# Nanobody designs against a GIY-YIG nuclease family protein

The target is a GIY-YIG nuclease family protein from Xanthocytophaga flavus.

Target sequence: MYYYVYITTNPTKTTLYTGVTNDLARRMAEHRENRGNPGSFTGKYHCYKLLYYETFQNINDAISREKEIKLMKHDQKIALIQNQNPRMGFLWF

Starting nanobody, numbered sequentially along the chain: QVQLVEYGGGSVQAGGYLRLSCVASGSTFSDLFLGWYRQAPGKERELVASITNNGVLLYADSVKGRFTISRDNAKNTVYLQMNSLKPEDTAVYYCAAQDLSTDGEPYWGQGTQVTVSS

Predicted complex (target, then binder):
């Protein structure tokens, strides 16, 4: 079983969302379907554009990493993303 | 402009295996975010597997443990090793590449047919 820690953003790249899932493709489709829905952070702030992800085989490692990333300041998250994705391009899938 | 050519499609019996490859040209391969997608008749194209320029993997839940994506930057090639094939894996498989040095939509190959008979 694979687990993914990921970072999404809104189309203008001003707000970041960090999440964890065992099915990143389904989760991104769910975010896109839920855009504009005020009942969730990603719906309210339109954070459905994928910028970055990491893969884990152990759920506890993924949860620990998610918490670590959530504690990062905005600039630290940007630096993390740019190490894999220097232009901050939206990853397609 | 990236050009992608898929190889390795064909017909196999359930439980069999195939190896797909995709050769890329027209960009720096090491900057590419690469993936395999598939589309069965009457269905939407779906992600099968992807690999970032730094080697971070992603698999659709339906193929985890059976399929392996890999890349060989020296050969400008991305692979999909497909084991324990099932009839529901029957689809046209597409190679896709996104140049992470730009902010564009992915480039697509022509597709290769995979048919798994029971």
């Amino acid at each position: 079983m694979y687990y993914y820690v990921y970072i999404t953003t809104n189309p203008t790249k001003t707000t970041l969302y960090t999440g964890v899932t065992n099915d990143l493709a389904r989760r991104m489709a769910e975010h896109r379907e839920n855009r504009g829905n005020p009942g969730s952070f990603t719906g309210k702030y339109h954070c459905y554009k994928l910028l970055y992800y990491e893969t884990f085989q152990n759920i506890n490692d993924a949860i620990s990493r998610e918490k670590e990333i959530k504690l990062m300041k905005h600039d630290q998250k940007i630096a993390l993303i740019q190490n894999q994705n220097p232009r901050m391009g939206f990853l397609w899938f | 402009q990236v050009q992608l050519v898929e190889y390795g499609g064909g017909s196999v019996q359930a439980g069999g295996y195939l190896r797909l490859s995709c050769v890329a040209s027209g960009s720096t391969f090491s900057d590419l975010f690469l993936g395999w997608y598939r589309q069965a008749p009457g269905k939407e194209r779906e992600l099968v597997a992807s690999i970032t320029n730094n080697g971070v993997l992603l698999y659709a839940d339906s193929v985890k443990g059976r399929f392996t994506i890999s890349r060989d930057n020296a050969k400008n090639t991305v692979y999909l090793q497909m084991n324990s094939l099932k009839p529901e894996d029957t689809a046209v498989y597409y190679c896709a590449a996104q140049d992470l040095s730009t902010d564009g939509e992915p480039y697509w190959g022509q597709g290769t047919q995979v048919t798994v008979s029971s």

All structures and effects on binding here are a model's predictions, presumably reasonable but not measured.

## CDR2 and the surface around target Y53

The first design makes I51F in CDR2, where the isoleucine only grazes target Y53. Versus the parent, here the starting nanobody, I51F is predicted to bind worse and is dropped. The model cannot place the variant reliably. Position 51 usually points into a nanobody's core, so the larger ring may disturb the loop.

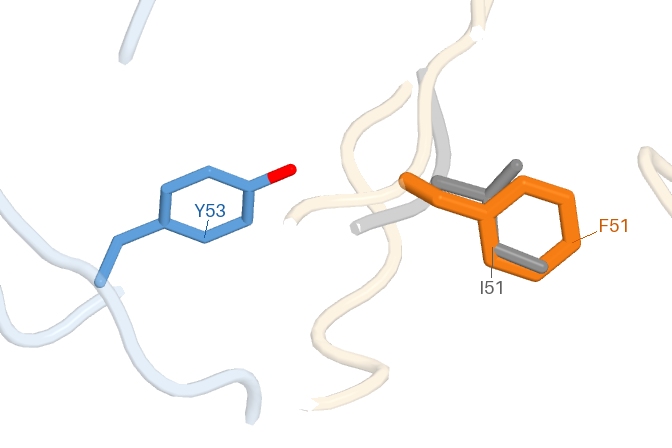
I51F near target Y53, laid onto the parent's pose, with the old side chain gray, the new one orange and target residues blue. Only one of the repeated predictions is pictured each time, with dashes for its possible hydrogen bonds; the text counts only contacts that most of the models share.

S50T/P106D changes a CDR2 serine that hydrogen bonds to target Y53 and a CDR3 proline that rests on target W92. Next to the parent, this variant binds worse in the model and is set aside. No dependable pose emerges. Threonine keeps the hydroxyl but adds a methyl that may crowd the site, although either change could be responsible.

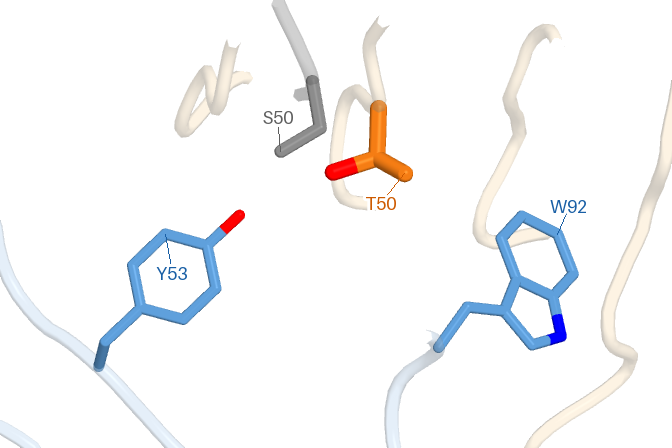
S50T with target Y53 and W92.

L57Q/L100Y/P106I spans CDR2 and CDR3. In the parent, the L57 backbone hydrogen bonds to target T55, L100 lies at the edge of target Q84, N85, R87 and L91, and P106 contacts target W92. Predicted binding is down, and the parent stays. With three changes and an uncertain pose, the cause remains open.

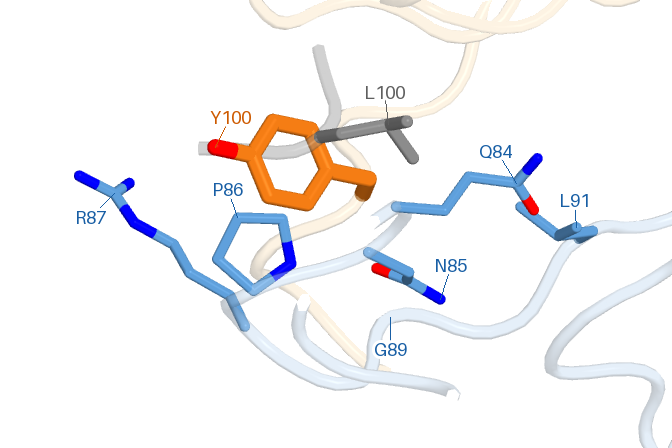
L100Y with target Q84, N85, R87 and L91.

## CDR1, CDR3 and the target's C-terminal tail

F33R/T52Y/Q98Y alters all three loops. Binder F33 packs against target Y53 and L91, T52 meets target Y53 and Q84, and Q98 hydrogen bonds to the backbone of target F90 and W92. Following these changes, the binder is expected to bind more weakly, so none is kept. Its placement is unresolved. A charge against a nonpolar patch and two added rings are all plausible liabilities.

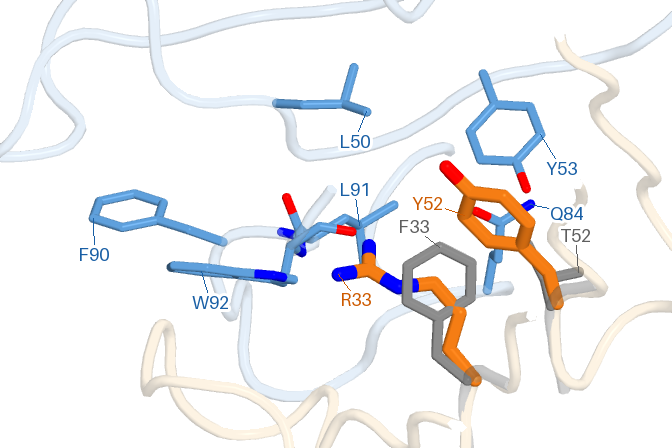
T52Y and F33R, laid onto the parent's pose, with target Y53, Q84, L91 and W92.

F33Y/Q98K revisits the ring that lies on target Y53 and L91 and the glutamine that bonds to the tail's backbone. The modelled variant may well bind more tightly than the parent, and it becomes the new parent.

Binder Y33 keeps the old packing, adds target F93 and hydrogen bonds to the backbone of target L91. Binder K98 retains the bond to target F90 and also lies against target F93. The tail shifts: target W92 leaves binder P106 and W108 for L47 and L58, and binder S101 loses its bond to target R87. Tyrosine probably suits a site that offers both nonpolar surface and exposed backbone, but the two changes cannot be credited separately.

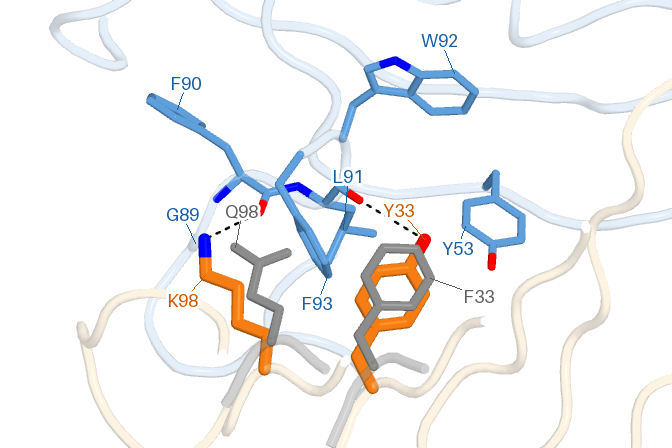
F33Y and Q98K with target Y53, F90, L91, W92 and F93.

N53Q/P106S replaces an asparagine that now only brushes target Q84 and a proline that now sits on target F93. In this binder, the pair reduces predicted binding and is discarded. Binder Q53 reaches the backbone of target Q84, K98 bonds to that of target W92, and D103 forms a salt bridge with target K13, while S106 hardly meets target F93. The lost proline packing may outweigh these polar gains, though neither change is tested alone.

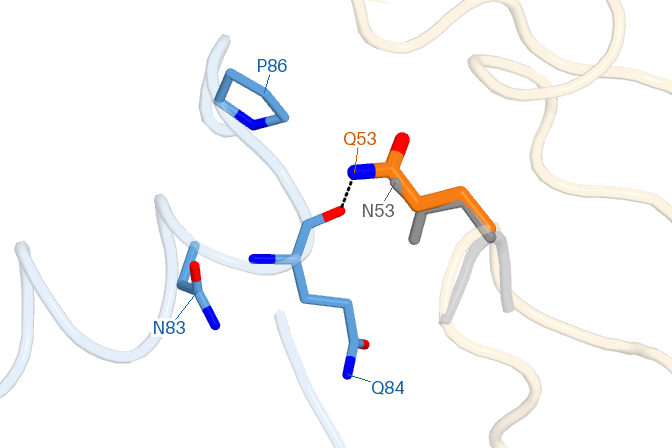
N53Q with target N83, Q84 and P86.

## The target's strands and the adjoining tail

L57P changes the CDR2 residue whose backbone hydrogen bonds to target T55. Versus the parent, L57P is computed to bind better, and it is carried forward. The proline makes only marginal contact with target Y4, Y53 and T55. Binder S101 regains its backbone bond to target R87, but S50 loses its bond to target Y53 and L100 its packing on target L91. These contacts do not explain the gain. Proline may instead hold the backbone in a shape that suits the target's strand.

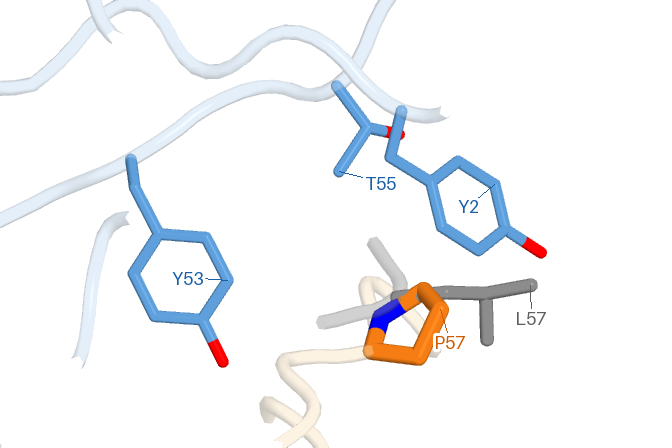
L57P with target Y2, Y53 and T55.

Y33K/S50D/S101A replaces the tyrosine lying on target Y53, L91 and F93, a serine just within reach of target Y53, and a serine whose backbone bonds to target R87. Next to the parent, the variant is predicted to bind far worse and is not kept. The model finds no convincing pose. Two new charges beside aromatic target residues would probably be costly to bury.

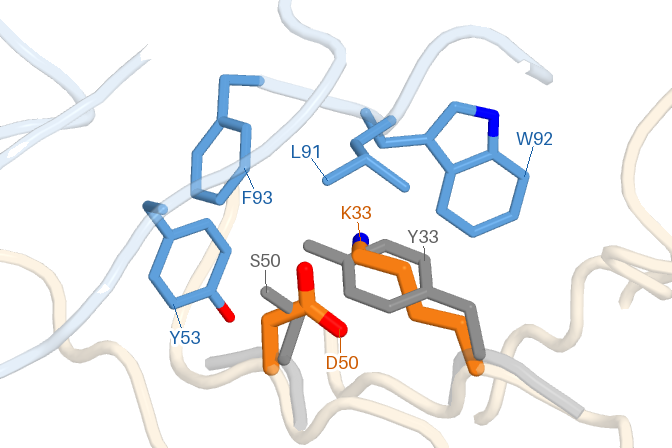
Y33K and S50D with target Y53, L91, W92 and F93.

P57L/Y59R/L100I restores leucine at the lightly contacting position 57. It also replaces Y59, which packs against target Y2 and bonds through its backbone to target Y4, and L100, which touches target N85. Computed binding is sharply down, and the parent stands. No pose is trustworthy. Undoing the proline probably contributes, and arginine may be a poor substitute for the ring beside target Y2.

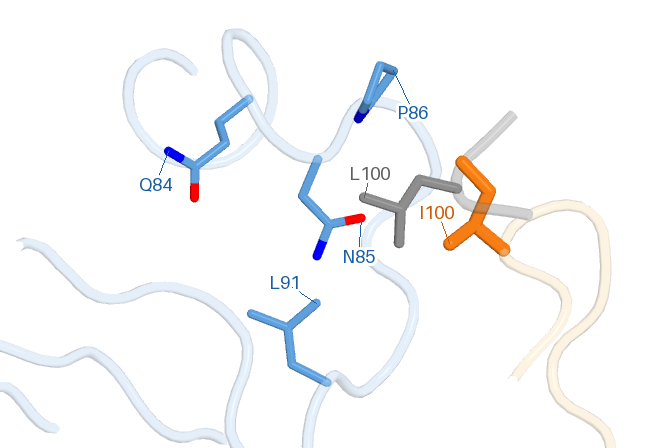
L100I with target Q84, N85, P86 and L91.

T102I/P106D changes two CDR3 residues, a threonine at the fringe of target R87 and the proline on target F93. Following these changes, the binder is predicted to bind about as strongly as before, so the parent is retained. Binder I102 stays peripheral, while D106 packs and hydrogen bonds with target W92. Binder Y33 trades its contacts with target Y53, L91 and F93 for target W92, which binder Y37 also touches. The tail seems to exchange one arrangement for a comparable one.

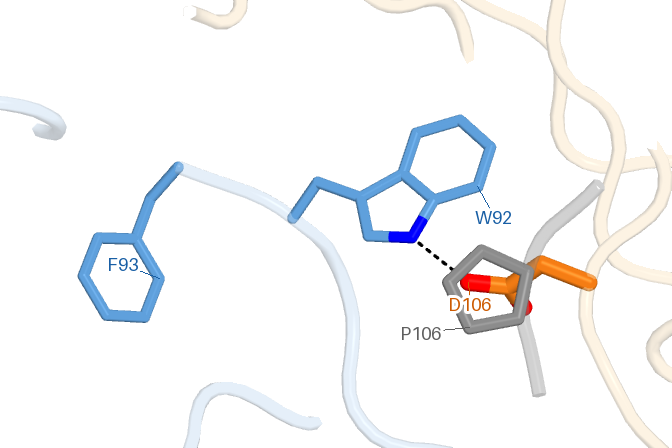
P106D with target W92 and F93.

S50L enlarges the serine that in this parent scarcely reaches target Y53. Taken alone, S50L may well bind less tightly than the parent, according to the model, and it is dropped. The leucine contacts target F93, while binder Y33 loses its packing on target Y53 and F93 and its bond to target L91. The preceding design loses these same contacts without cost, but there Y33 gains target W92. Leucine may take up room without offering a comparable replacement.

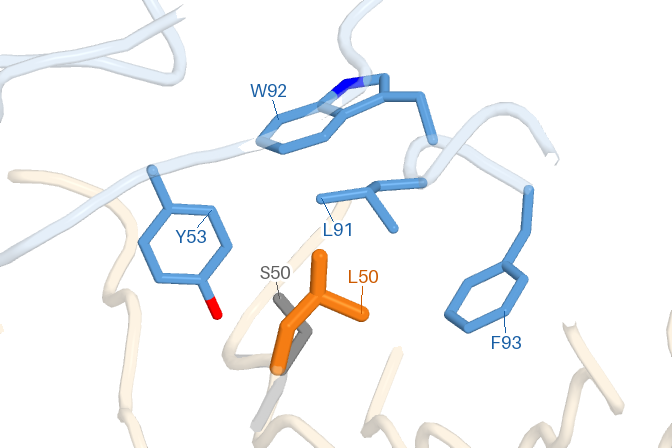
S50L with target Y53, L91, W92 and F93.

Y33V/L58V shrinks two binder residues: Y33, on target Y53, L91 and F93, and L58, on target Y4, L24 and Y53. In this binder, the pair greatly reduces expected binding and is rejected. The complex has no well-defined pose. Both valines probably leave gaps, on either side of target Y53.

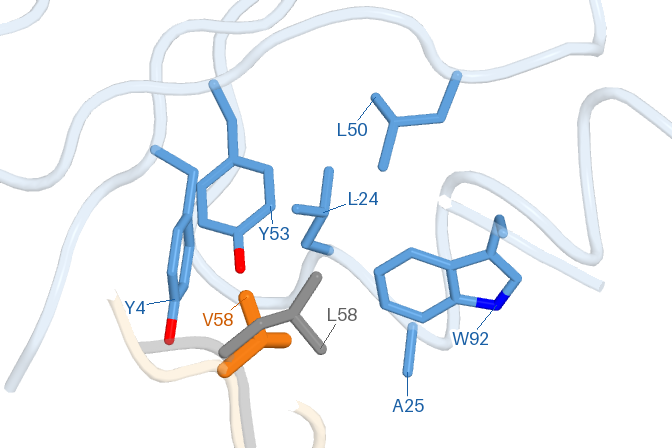
L58V with target Y4, L24, Y53 and W92.

V56N/T102I/P106D combines the earlier CDR3 pair, beside target R87 and F93, with a CDR2 change. Binder V56 lies along target Y53, E54 and T55 and bonds to target Y53 through its backbone. Versus the parent, this design is predicted to bind far better, and all three changes pass into the new parent.

Binder N56 keeps the valine's contacts and adds a hydrogen bond to the backbone of target T55. Binder P57 now packs and bonds with target T55, and S50 recovers its bond to target Y53. Binder D106 again engages target W92, and I102 remains marginal. Binder D61 loses its packing on target D23, and K98 its bond to target F90. Because T102I/P106D is about neutral on the same parent, V56N is the likely source of the gain, at least in this combination. Its amide can plausibly pair with exposed strand backbone, which a valine side chain cannot do.

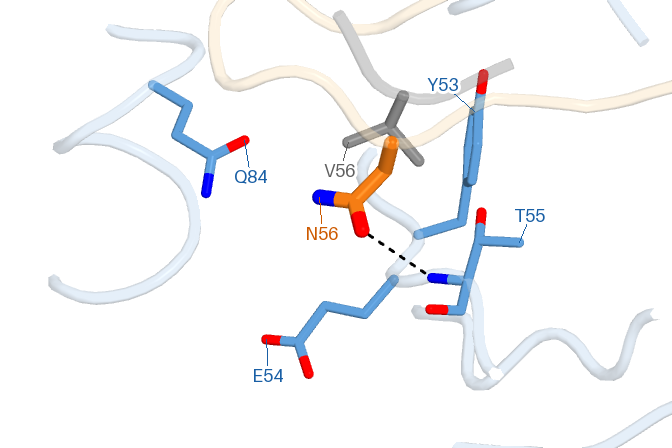
V56N with target Y53, E54 and T55.

## Around target Y53, R87 and W92

S50V/L100F replaces the serine bonded to target Y53 and a leucine that touches target N85 and shares a backbone hydrogen bond with target R87. Next to the parent, the variant binds far worse in the prediction and is not adopted. Binder V50 contacts target W92, and F100 spreads over target N85, G89, F90 and L91. The hydrogen bonds at both positions disappear, as do the packing of binder Y33 on target Y53 and of K64 on target Y2, and the salt bridge from binder D103 to target R87. The added nonpolar bulk may displace these interactions.

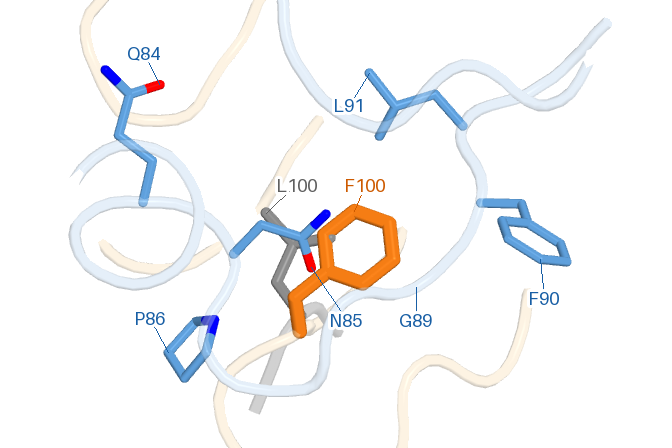
L100F with target N85, G89, F90 and L91.

L58V, now on its own, shortens the leucine set against target Y4, L24 and Y53. Predicted binding is down, so the leucine stays. Valine touches the same three residues, and the contacts alone do not account for the loss. It probably fills this hydrophobic site less completely.

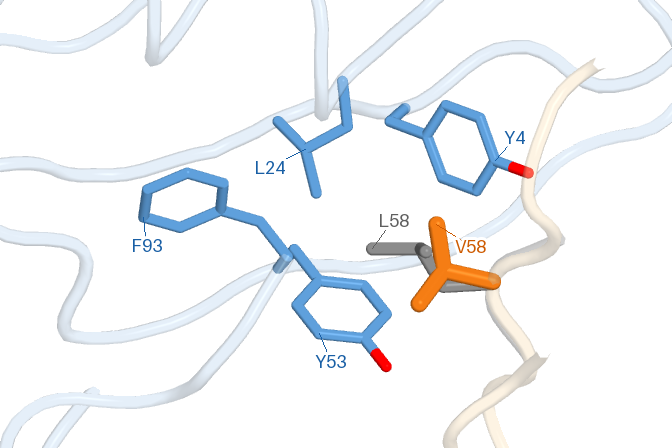
L58V with target Y4, L24 and Y53.

S101R changes a CDR3 serine that only skims target P86 and R87. Following S101R, the binder is expected to bind about as strongly as before, and the parent is unchanged. The arginine is just as peripheral, which suggests that it points toward solvent.

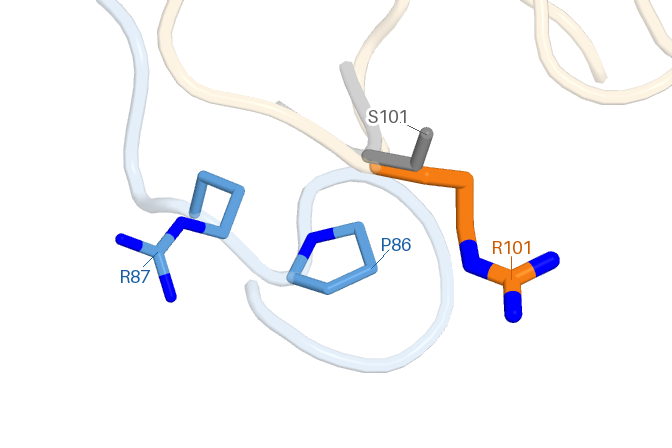
S101R with target P86 and R87.

S50R/K98R replaces the serine bonded to target Y53 and the lysine that lies against target W92. The modelled variant may well bind far less tightly than the parent and is discarded. It yields no reliable pose. Given the other results at position 50, a long charged side chain there is the likelier cause, but K98R is not tested separately.

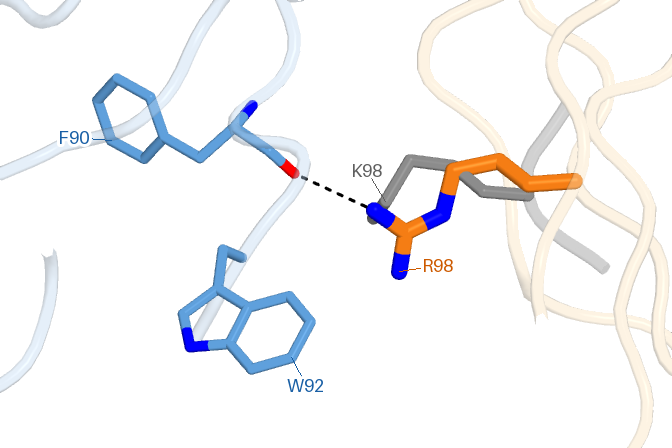
K98R with target F90 and W92.

## What the predictions favor

The best design overall carries F33Y/V56N/L57P/Q98K/T102I/P106D. It has a confidently modelled interface and is predicted to bind far better than the starting nanobody.

Final sequence: QVQLVEYGGGSVQAGGYLRLSCVASGSTFSDLYLGWYRQAPGKERELVASITNNGNPLYADSVKGRFTISRDNAKNTVYLQMNSLKPEDTAVYYCAAKDLSIDGEDYWGQGTQVTVSS

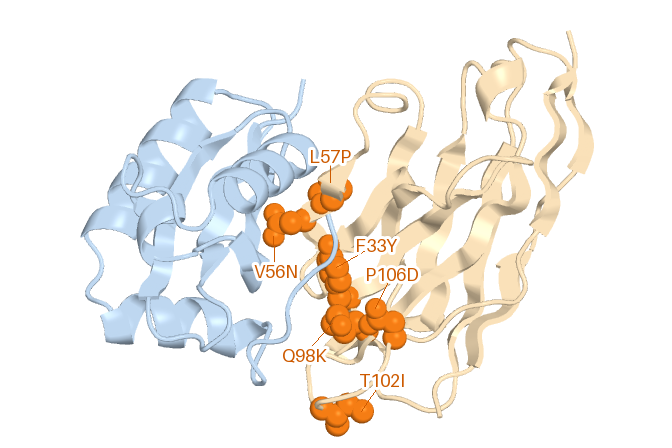
The final complex, with the target pale blue, the binder pale orange and side chains that differ from the start as orange spheres.

The predictions favor a CDR2 that lies closely along the target's strands. This means asparagine at binder position 56 to bond with the backbone of target T55, proline at 57, and leucine rather than valine at 58 against target Y4, L24 and Y53. Binder Y59 extends this surface to target Y2.

At the tail, the favored design places a tyrosine at binder position 33, between target Y53, L91 and W92. Binder Y37, A96, K98 and D106 surround target W92, and L47 meets target F93, although the individual value of these contacts is not established. Binder L100 and D103 hold the loop around target R87, while positions 101 and 102 appear tolerant.

Position 50 is best left as a small serine, since every design that replaces it fares worse in the model. Phenylalanine at 51 is also disfavored. So are designs that remove the ring at 33 or 59 or replace L100, though those changes occur only in combinations. New contacts do not by themselves improve predicted binding, especially when they come at the expense of existing ones.